# Mutating a helical minibinder against a Lactobacillus effector binding domain

The target is an integron-associated effector binding protein domain-containing protein from Lactobacillus, and the sequence used here may be just one domain of it.

Target sequence: MEKEIAELTFIGKAYPDSLMDANASFAGSNQELENDQVFQDFLAEQGLTDQRASLIVFGPEDFMYWYGVVTDQDVDQPSGLLKFRLPSARVFEAEEQTNAAYFDLPLNFELPKFLDEAGDLGAKFQAGLADSPNPYILRQLDLGSKKLTKSLYL

Its site is a patch of strands with aliphatic and aromatic side chains, edged by loops that carry acidic residues. The binder set against it is a helical minibinder of 92 residues.

Starting binder: SNFFEDSNELKLKVLRIYFLIKELIEEDVDEEDFDDEEVEEILEEVVEKYEEYLEERREGRVRESFKEVLRREFSEEELKRILAALVYFLER

The two are predicted to dock like this:
């Protein structure tokens, strides 16, 4: 489903694609941030303890994986974490029910599956990556409701 | 130069350079008392080299990795100072 979304602020850590494990996952990186007391304190201070997100940022030769939280408030990151401002944009959005283990799933299956779900928009996303101003896939999870929202930036 | 403008493209290039330099330098770097102009000068040089590398790679003329470019172009002390500047930029 296509929609317009507002600017979002991503707070967390970024990891190079070379840190994927043998299962093409970032499970170790996710656990590292979950064990990070600065991150946990930030979540509590902002009232975001039930929120998690990952962001895949594609580049010309590789990608980055971000894990953390996303919010519609323009907050500053604490020391030791990174801030990334996602622009307002048109997105293809899909929703499903899951839990936090979703972020540990192999990206080499989950990303192609989502791009296929987006149909022609997924194909255009891949074909346009070299020149894309918005080479992002955002995945947001509310841990309480188990609502996962996946956004393909267009 | 508006190097400190909050540009996603710049931030992502800075992060990629950061990851590469972290692989070259195993030790933590000390915090430095930078002003914005010092950081801009340092980052402008290294980011321009990275952009030139990417263009040469796109054109099929790359003979070495960017990590090798960094190792060849900068001393260990210079890389530590660059890394500190990258952290300063990323945390602001």
């Amino acid at each position: 489903m296509e929609k317009e979304i507002a600017e979002l602020t991503f707070i967390g850590k970024a990891y190079p694609d070379s840190l994927m494990d043998a299962n093409a996952s970032f499970a170790g990186s996710n656990q590292e941030l979950e064990n990070d007391q600065v991150f946990q304190d930030f979540l509590a201070e902002q009232g975001l303890t039930d929120q998690r997100a990952s962001l895949i940022v594609f580049g010309p030769e590789d990608f980055m994986y971000w894990y953390g939280v996303v919010t519609d408030q323009d907050v500053d990151q604490p020391s030791g974490l990174l801030k990334f401002r996602l622009p307002s944009a048109r997105v293809f959005e899909a929703e499903e029910q899951t839990n936090a283990a979703y972020f540990d799933l192999p990206l080499n299956f989950e990303l192609p599956k989502f791009l296929d779900e987006a149909g022609d928009l997924g194909a255009k996303f891949q074909a346009g990556l070299a020149d894309s101003p918005n080479p992002y896939i955002l995945r947001q999870l509310d841990l309480g409701s188990k609502k996962l929202t996946k956004s393909l930036y267009l | 130069s508006n190097f400190f403008e909050d540009s996603n493209e710049l931030k992502l290039k800075v992060l990629r350079i950061y990851f590469l330099i972290k692989e070259l330098i195993e030790e933590d770097v000390d915090e430095e008392d930078f002003d914005d102009e010092e950081v801009e000068e340092i980052l402008e040089e290294v980011v321009e080299k990275y952009e030139e590398y990417l263009e040469e790679r796109r054109e099929g003329r790359v003979r070495e990795s960017f990590k090798e470019v960094l190792r060849r172009e900068f001393s260990e002390e210079e890389l530590k100072r660059i890394l500190a500047a990258l952290v300063y930029f990323l945390e602001r």

Every structure and binding outcome below is a computer prediction, and none has been measured in an assay.

At the start, the binder's helix 1 makes most of the contact. Binder N8 packs on target F84 and hydrogen bonds to Y136 and the R85 backbone, while binder K11 bonds to the backbone of target K83. Binder L12, L15 and F19 cover a surface formed by target A14, Y15, P16, V57, M64, W66 and F84. In the target's acidic loop, D62 forms a salt bridge with binder R16, and E61 with binder R57 from helix 2.

Each trial mutates the reference, meaning the best design so far, and is judged against it. All mutations are in the binder.

## The acidic loop around target D62

Trial 1. The binder bearing L20K is predicted to stick to the target better than the reference, here the starting design. Leucine at this helix 1 position has no lasting contact, whereas lysine forms a salt bridge with target D62, and binder R16 gives up its own bridge to that residue. Elsewhere, binder L15 gains packing on target L82, binder L54 settles on target P60, and the backbone of binder F66 hydrogen bonds to target E61. A plausible reading is that pairing with D62 from position 20 lets the whole binder sit more snugly. L20K is carried forward.

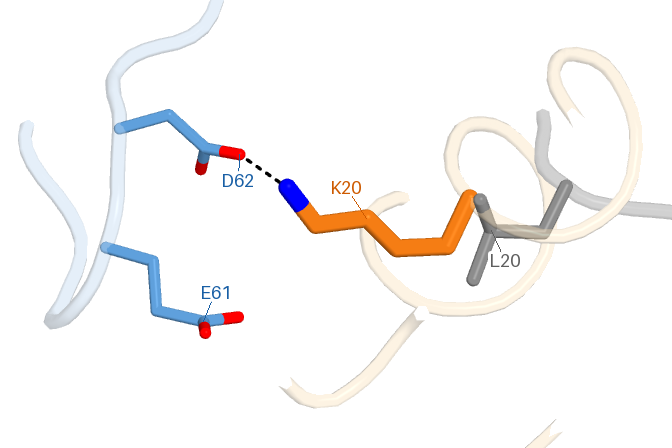
L20K beside target E61 and D62, with the old side chain in gray, the new one in orange and the target's residues in blue. Dashes in these pictures mark polar contacts in a single prediction; the discussion ignores those that don't recur across predictions.

Trial 2. If the binder undergoes R16F+Y53W, its complex with the target is expected to form more readily. In the reference, binder R16 packs on target M64 and hydrogen bonds to the F58 backbone. Phenylalanine trades that bond for broader packing, across target G59, D62, F63 and M64. On helix 2, binder Y53 packs on target E61 and hydrogen bonds to it; tryptophan loses the bond but covers P60 as well as E61. Both changes exchange a polar contact for ring surface, which may suit this loop now that binder K20 supplies the charge partner for D62. Their separate contributions are unknown, and both join the reference.

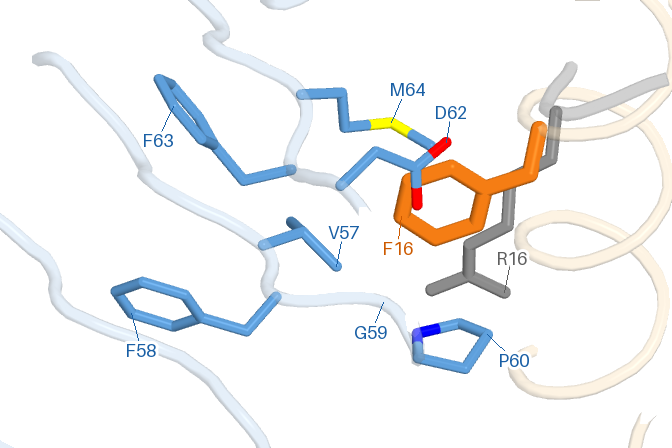
R16F among target V57, F58, G59, P60, D62, F63 and M64.

Trial 3. R57K on the binder leaves predicted binding flat against the reference. Although binder R57 begins with a salt bridge to target E61, in the current reference it only grazes P60 and E61, and lysine does the same. Swapping one long cation for another probably matters little at so loose a contact. R57 stays.

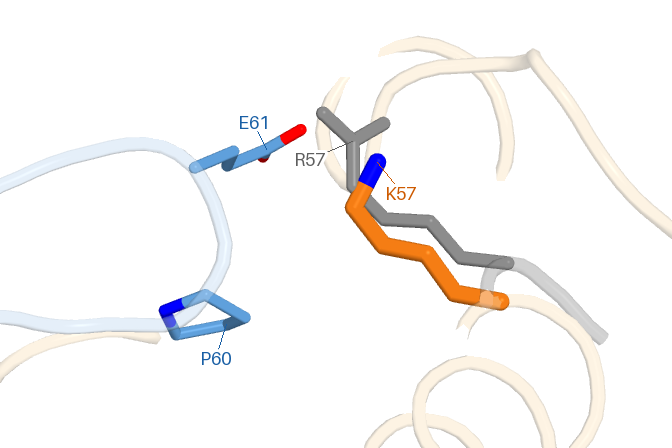
R57K next to target P60 and E61.

## The strand at target R85 and the binder's outer positions

Trial 4. Given N8E+F89Y, the variant is expected to surpass the reference in binding the target. Binder N8, early in helix 1, packs on target F84 and hydrogen bonds to the R85 backbone. Glutamate keeps both interactions and also packs on R85 itself. Its extra length and negative charge could suit a neighboring arginine, though no salt bridge appears. Position 89, in helix 4, has no stable contact as either phenylalanine or tyrosine. The contacts point toward N8E, but the trial does not isolate it, and both mutations are carried forward.

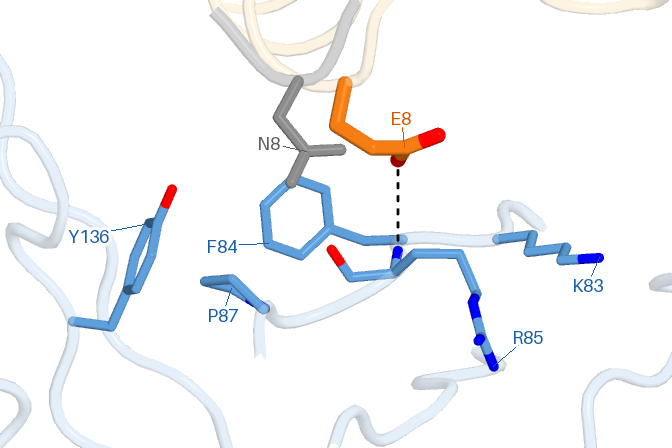
N8E with target K83, F84, R85, P87 and Y136.

Trial 5. The binder bearing V87L is predicted to hold the target about as well as the reference. This helix 4 position makes no sustained contact before or after, so the extra carbon of leucine apparently finds nothing on the target to cover. V87 is retained.

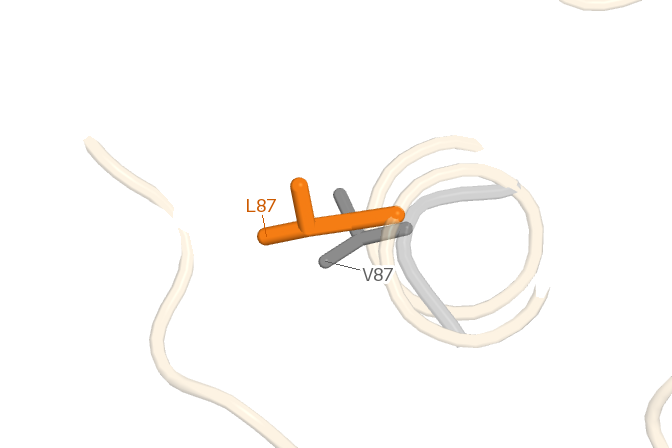
V87L, with no target residue near enough to be drawn.

Trial 6. With E44R+E59R in the binder, the modelled complex forms about as readily as before. Both helix 2 positions flip from negative to positive, and neither engages the target with either charge. Extra positive charge might seem attractive against an acidic site, but placed here it brings no evident benefit. Neither mutation is kept.

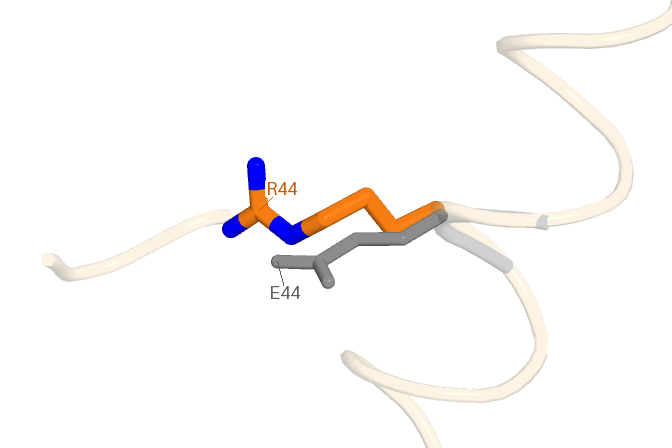
E44R, which has no target residue within drawing range.

Trial 7. D36E on the binder: computed binding is level with the reference. The mutation lengthens an acidic side chain in helix 2 without changing its charge, and neither version has a lasting partner on the target. The reference keeps D36.

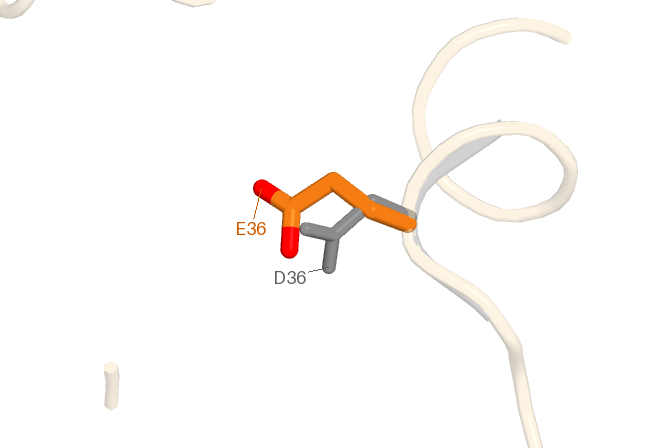
D36E, too far from the target for any of its residues to be shown.

Trial 8. Given F4L+D35T, the variant is expected to roughly equal the reference. One mutation replaces a ring with a smaller aliphatic group, and the other removes a charge. Both lie in binder loops that make no consistent contact at these positions, which likely explains the indifference. The pair is set aside.

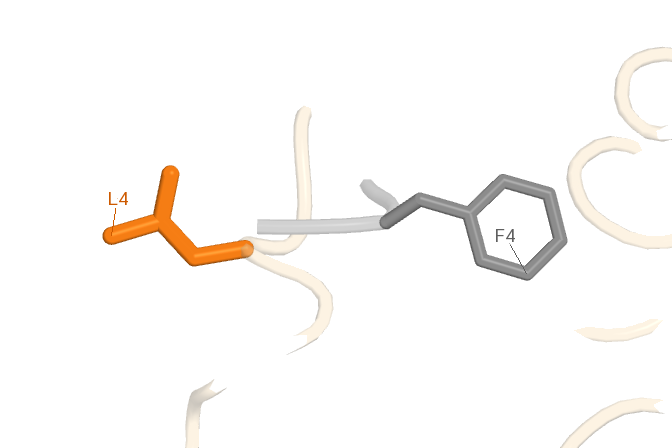
F4L, with the old binder laid onto the new pose and no target residue close enough to draw.

## Helix 1 along the target's strands

Trial 9. The binder bearing F19Y+R58Y is predicted to stick far worse than the reference. Binder F19 lies against target A14, Y15, P16 and M64. Tyrosine gains a hydrogen bond to the A14 backbone, but its packing shrinks to P16 and M64. On helix 2, binder R58 has a salt bridge with target D131, a residue that tyrosine merely brushes.

The losses spread: binder L12 leaves target M64, binder L15 leaves target L82, and the binder F66 backbone loses its bond to target E61. Making room for the hydroxyl at position 19 may displace the helix, the lost salt bridge may loosen the edge of the interface, or both. Neither mutation is adopted.

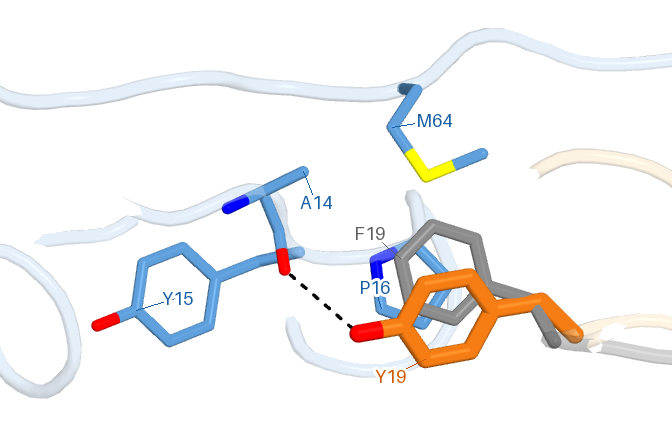
F19Y against target A14, Y15, P16 and M64.

Trial 10. If the binder undergoes E8N+L12I, the complex is expected to form less readily. Returning to asparagine at position 8 preserves the contact with target F84 and the R85 backbone bond, but loses the packing on R85. Binder L12 touches target V57, M64, F84 and Y136, and isoleucine keeps all but M64. Binder F16 also shifts from target V57 to F58. Isoleucine branches closer to the backbone than leucine and may fill this space less well. The result fits a preference for E8, but either mutation could account for it. E8 and L12 stay.

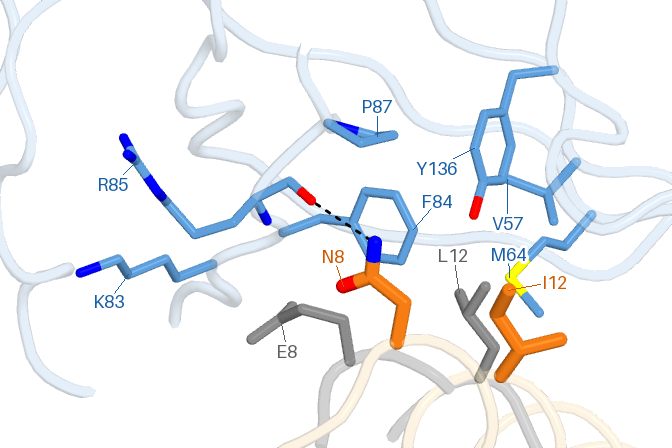
L12I and E8N with target V57, M64, K83, F84, R85, P87 and Y136.

Trial 11. K11E+F19D on the binder sends predicted binding sharply down. Binder K11 hydrogen bonds to the backbone of target K83, whereas glutamate, which cannot donate such a bond from its charged side chain, hardly reaches that residue. Aspartate at position 19 keeps target P16 and M64, loses A14 and Y15, and brings a negative charge near target D62. Binder E8 also loses its hold on target F84 and R85 and ends up near the like-charged target E7, while binder F16 picks up target F58.

Lost packing and charge repulsion are both reasonable explanations, and the pair is rejected. Both variants that replace F19 lose packing on A14 and Y15 and are predicted to bind much more weakly, although each carries a second mutation.

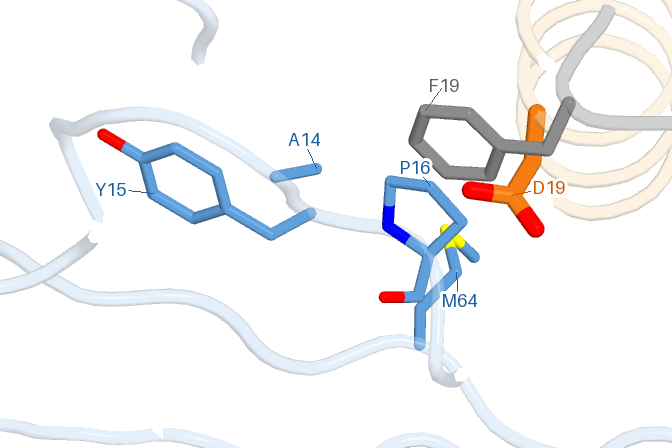
F19D facing target A14, Y15, P16 and M64.

Trial 12. Given K20R+F66W, the variant is expected to match the reference in binding. Binder K20 packs on target D62 and forms a salt bridge with it; arginine loses the packing but bridges both D17 and D62. Position 66, in helix 3, bonds to target E61 through its backbone, which tryptophan does equally well. Binder E23 gains a hydrogen bond to target S18, and binder R57 a salt bridge to target E61. These added polar contacts bring no clear gain, perhaps because exposed groups are already well satisfied by water. The reference is unchanged.

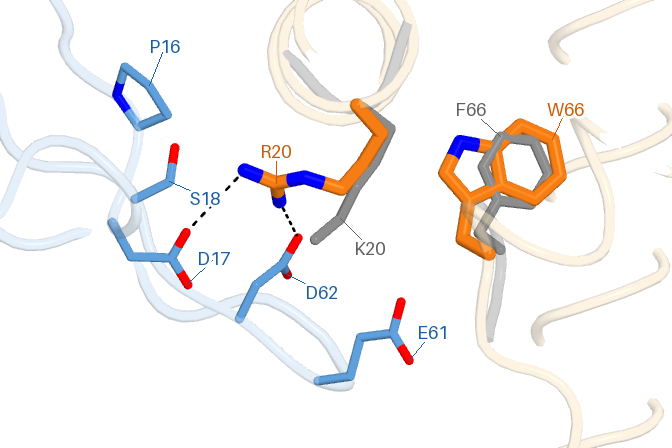
K20R and F66W with target P16, D17, S18, E61 and D62.

Trial 13. The binder bearing E8K is predicted to stick worse than the reference. Lysine still packs on target F84, but it gives up the packing and backbone bond at R85 and hydrogen bonds to target N134 and Y136 instead. As a single mutation, this shows that the identity of residue 8 matters in the model. A positive side chain probably turns away from the target's arginine, and its new bonds seem not to compensate. E8 is retained.

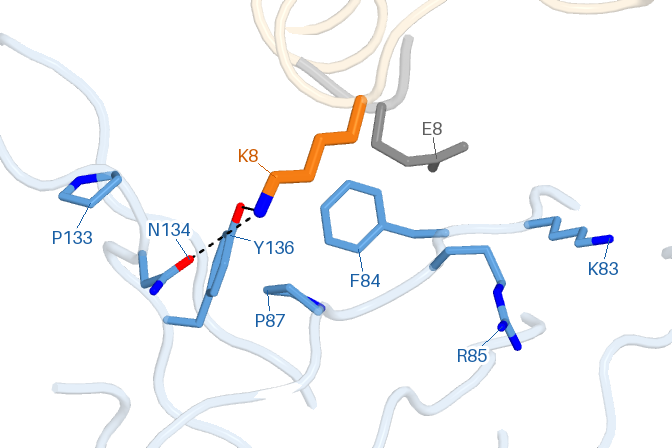
E8K among target K83, F84, R85, P87, P133, N134 and Y136.

## The surface around target M64 and the binder's periphery

Trial 14. If the binder undergoes E26G, the modelled complex forms about as readily as the reference's. This loop position has no lasting target contact as glutamate or as glycine. Nearby, binder E23 gains a hydrogen bond to target S18, as it does in trial 12, and again no improvement comes with it. E26 stays.

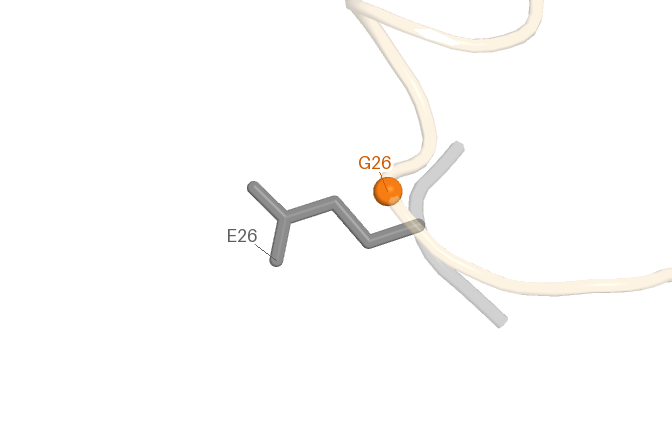
E26G, with no target residue close enough to appear.

Trial 15. L12F on the binder: predicted binding falls far below the reference. Phenylalanine keeps leucine's contacts with target V57, M64, F84 and Y136 and adds W66, so the contacts alone do not explain the drop. One possibility is that the larger, rigid ring crowds a space that leucine fits well. Together with the isoleucine variant, this suggests that shape matters here as well as hydrophobicity. The reference keeps L12.

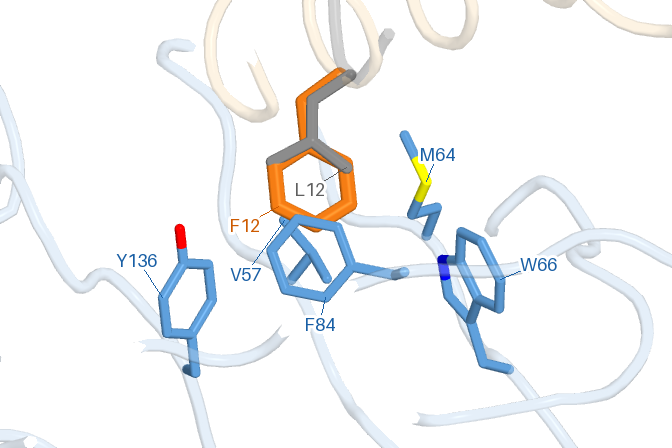
L12F surrounded by target V57, M64, W66, F84 and Y136.

Trial 16. Given E55R, the variant is expected to bind about as well as the reference. Neither glutamate nor arginine at this helix 2 position holds a contact with the target. As in trial 6, reversing a charge outside the interface makes little difference, and the mutation is not kept.

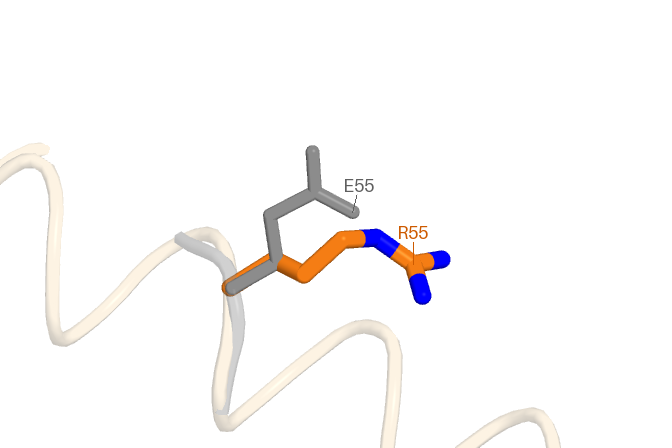
E55R, shown without target residues because none lies close enough.

Trial 17. The binder bearing E8L+F16H is predicted to stick far worse than the reference. Binder E8 engages target F84 and R85, and binder F16 covers target V57, G59, D62, F63 and M64. The variant cannot be placed on the target with confidence, so its contacts cannot be read. Leucine lacks a side-chain hydrogen bonding group and histidine is smaller and more polar than phenylalanine, so helix 1 may lose its grip at both places. Neither mutation is tested alone, and neither is adopted.

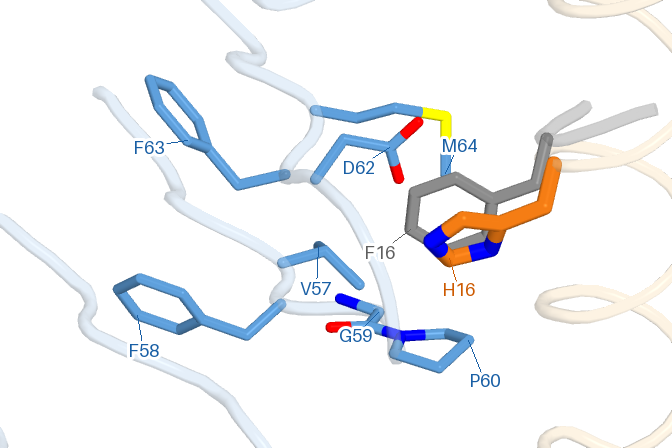
F16H with target V57, F58, G59, P60, D62, F63 and M64.

## The resulting design

The best design overall is the reference established in trial 4, carrying N8E+R16F+L20K+Y53W+F89Y. It is predicted to bind far better than the starting design, and its interface is modelled with confidence.

Final binder: SNFFEDSEELKLKVLFIYFKIKELIEEDVDEEDFDDEEVEEILEEVVEKYEEWLEERREGRVRESFKEVLRREFSEEELKRILAALVYYLER

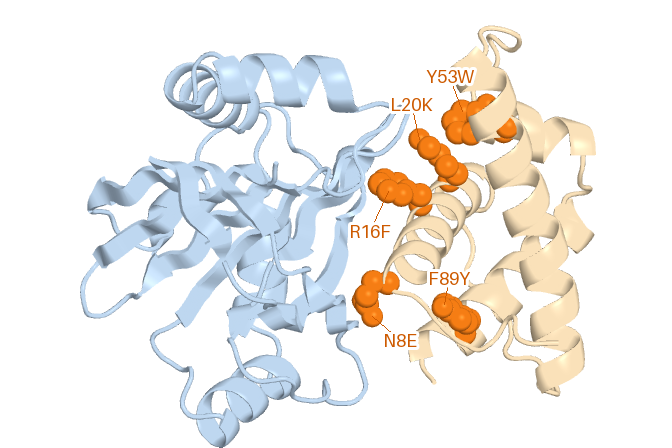
The whole final complex, with the target in pale blue, the binder in pale orange and the side chains that differ from the start as orange spheres.

## What this target wants from a binder

The predictions favor a helix that lays a hydrophobic stripe over target M64 and its neighbors, with polar contacts at each end. The stripe is binder L12, L15, F16 and F19. Position 12 has the clearest preference, for leucine over phenylalanine. Phenylalanine at 16 and 19 is supported only by paired mutations, and L15 is untested.

At one end, the predictions favor glutamate at binder position 8 beside target F84 and R85, with binder K11 bonding to the target's K83 backbone. At the other, they favor a cation at position 20 facing target D62, where lysine helps and arginine appears comparable. From helix 2, binder W53 and L54 cover target P60, W53 also covers E61, and binder R58 pairs with target D131. These contacts are worth preserving, though their individual value is unresolved. Binder E23 still sits near the like-charged target D17, and no trial mutates it.

The predictions argue against an aromatic ring at binder position 12 or a lysine at 8. Less directly, they argue against isoleucine at 12, more polar replacements for F16 or F19, leucine at 8, and giving up K11 or R58. The mutations tried on their own away from the interface leave predicted binding about where it is, and added contacts do not reliably raise it. What the predictions reward is a close fit along helix 1, with charges placed directly beside their partners on the target.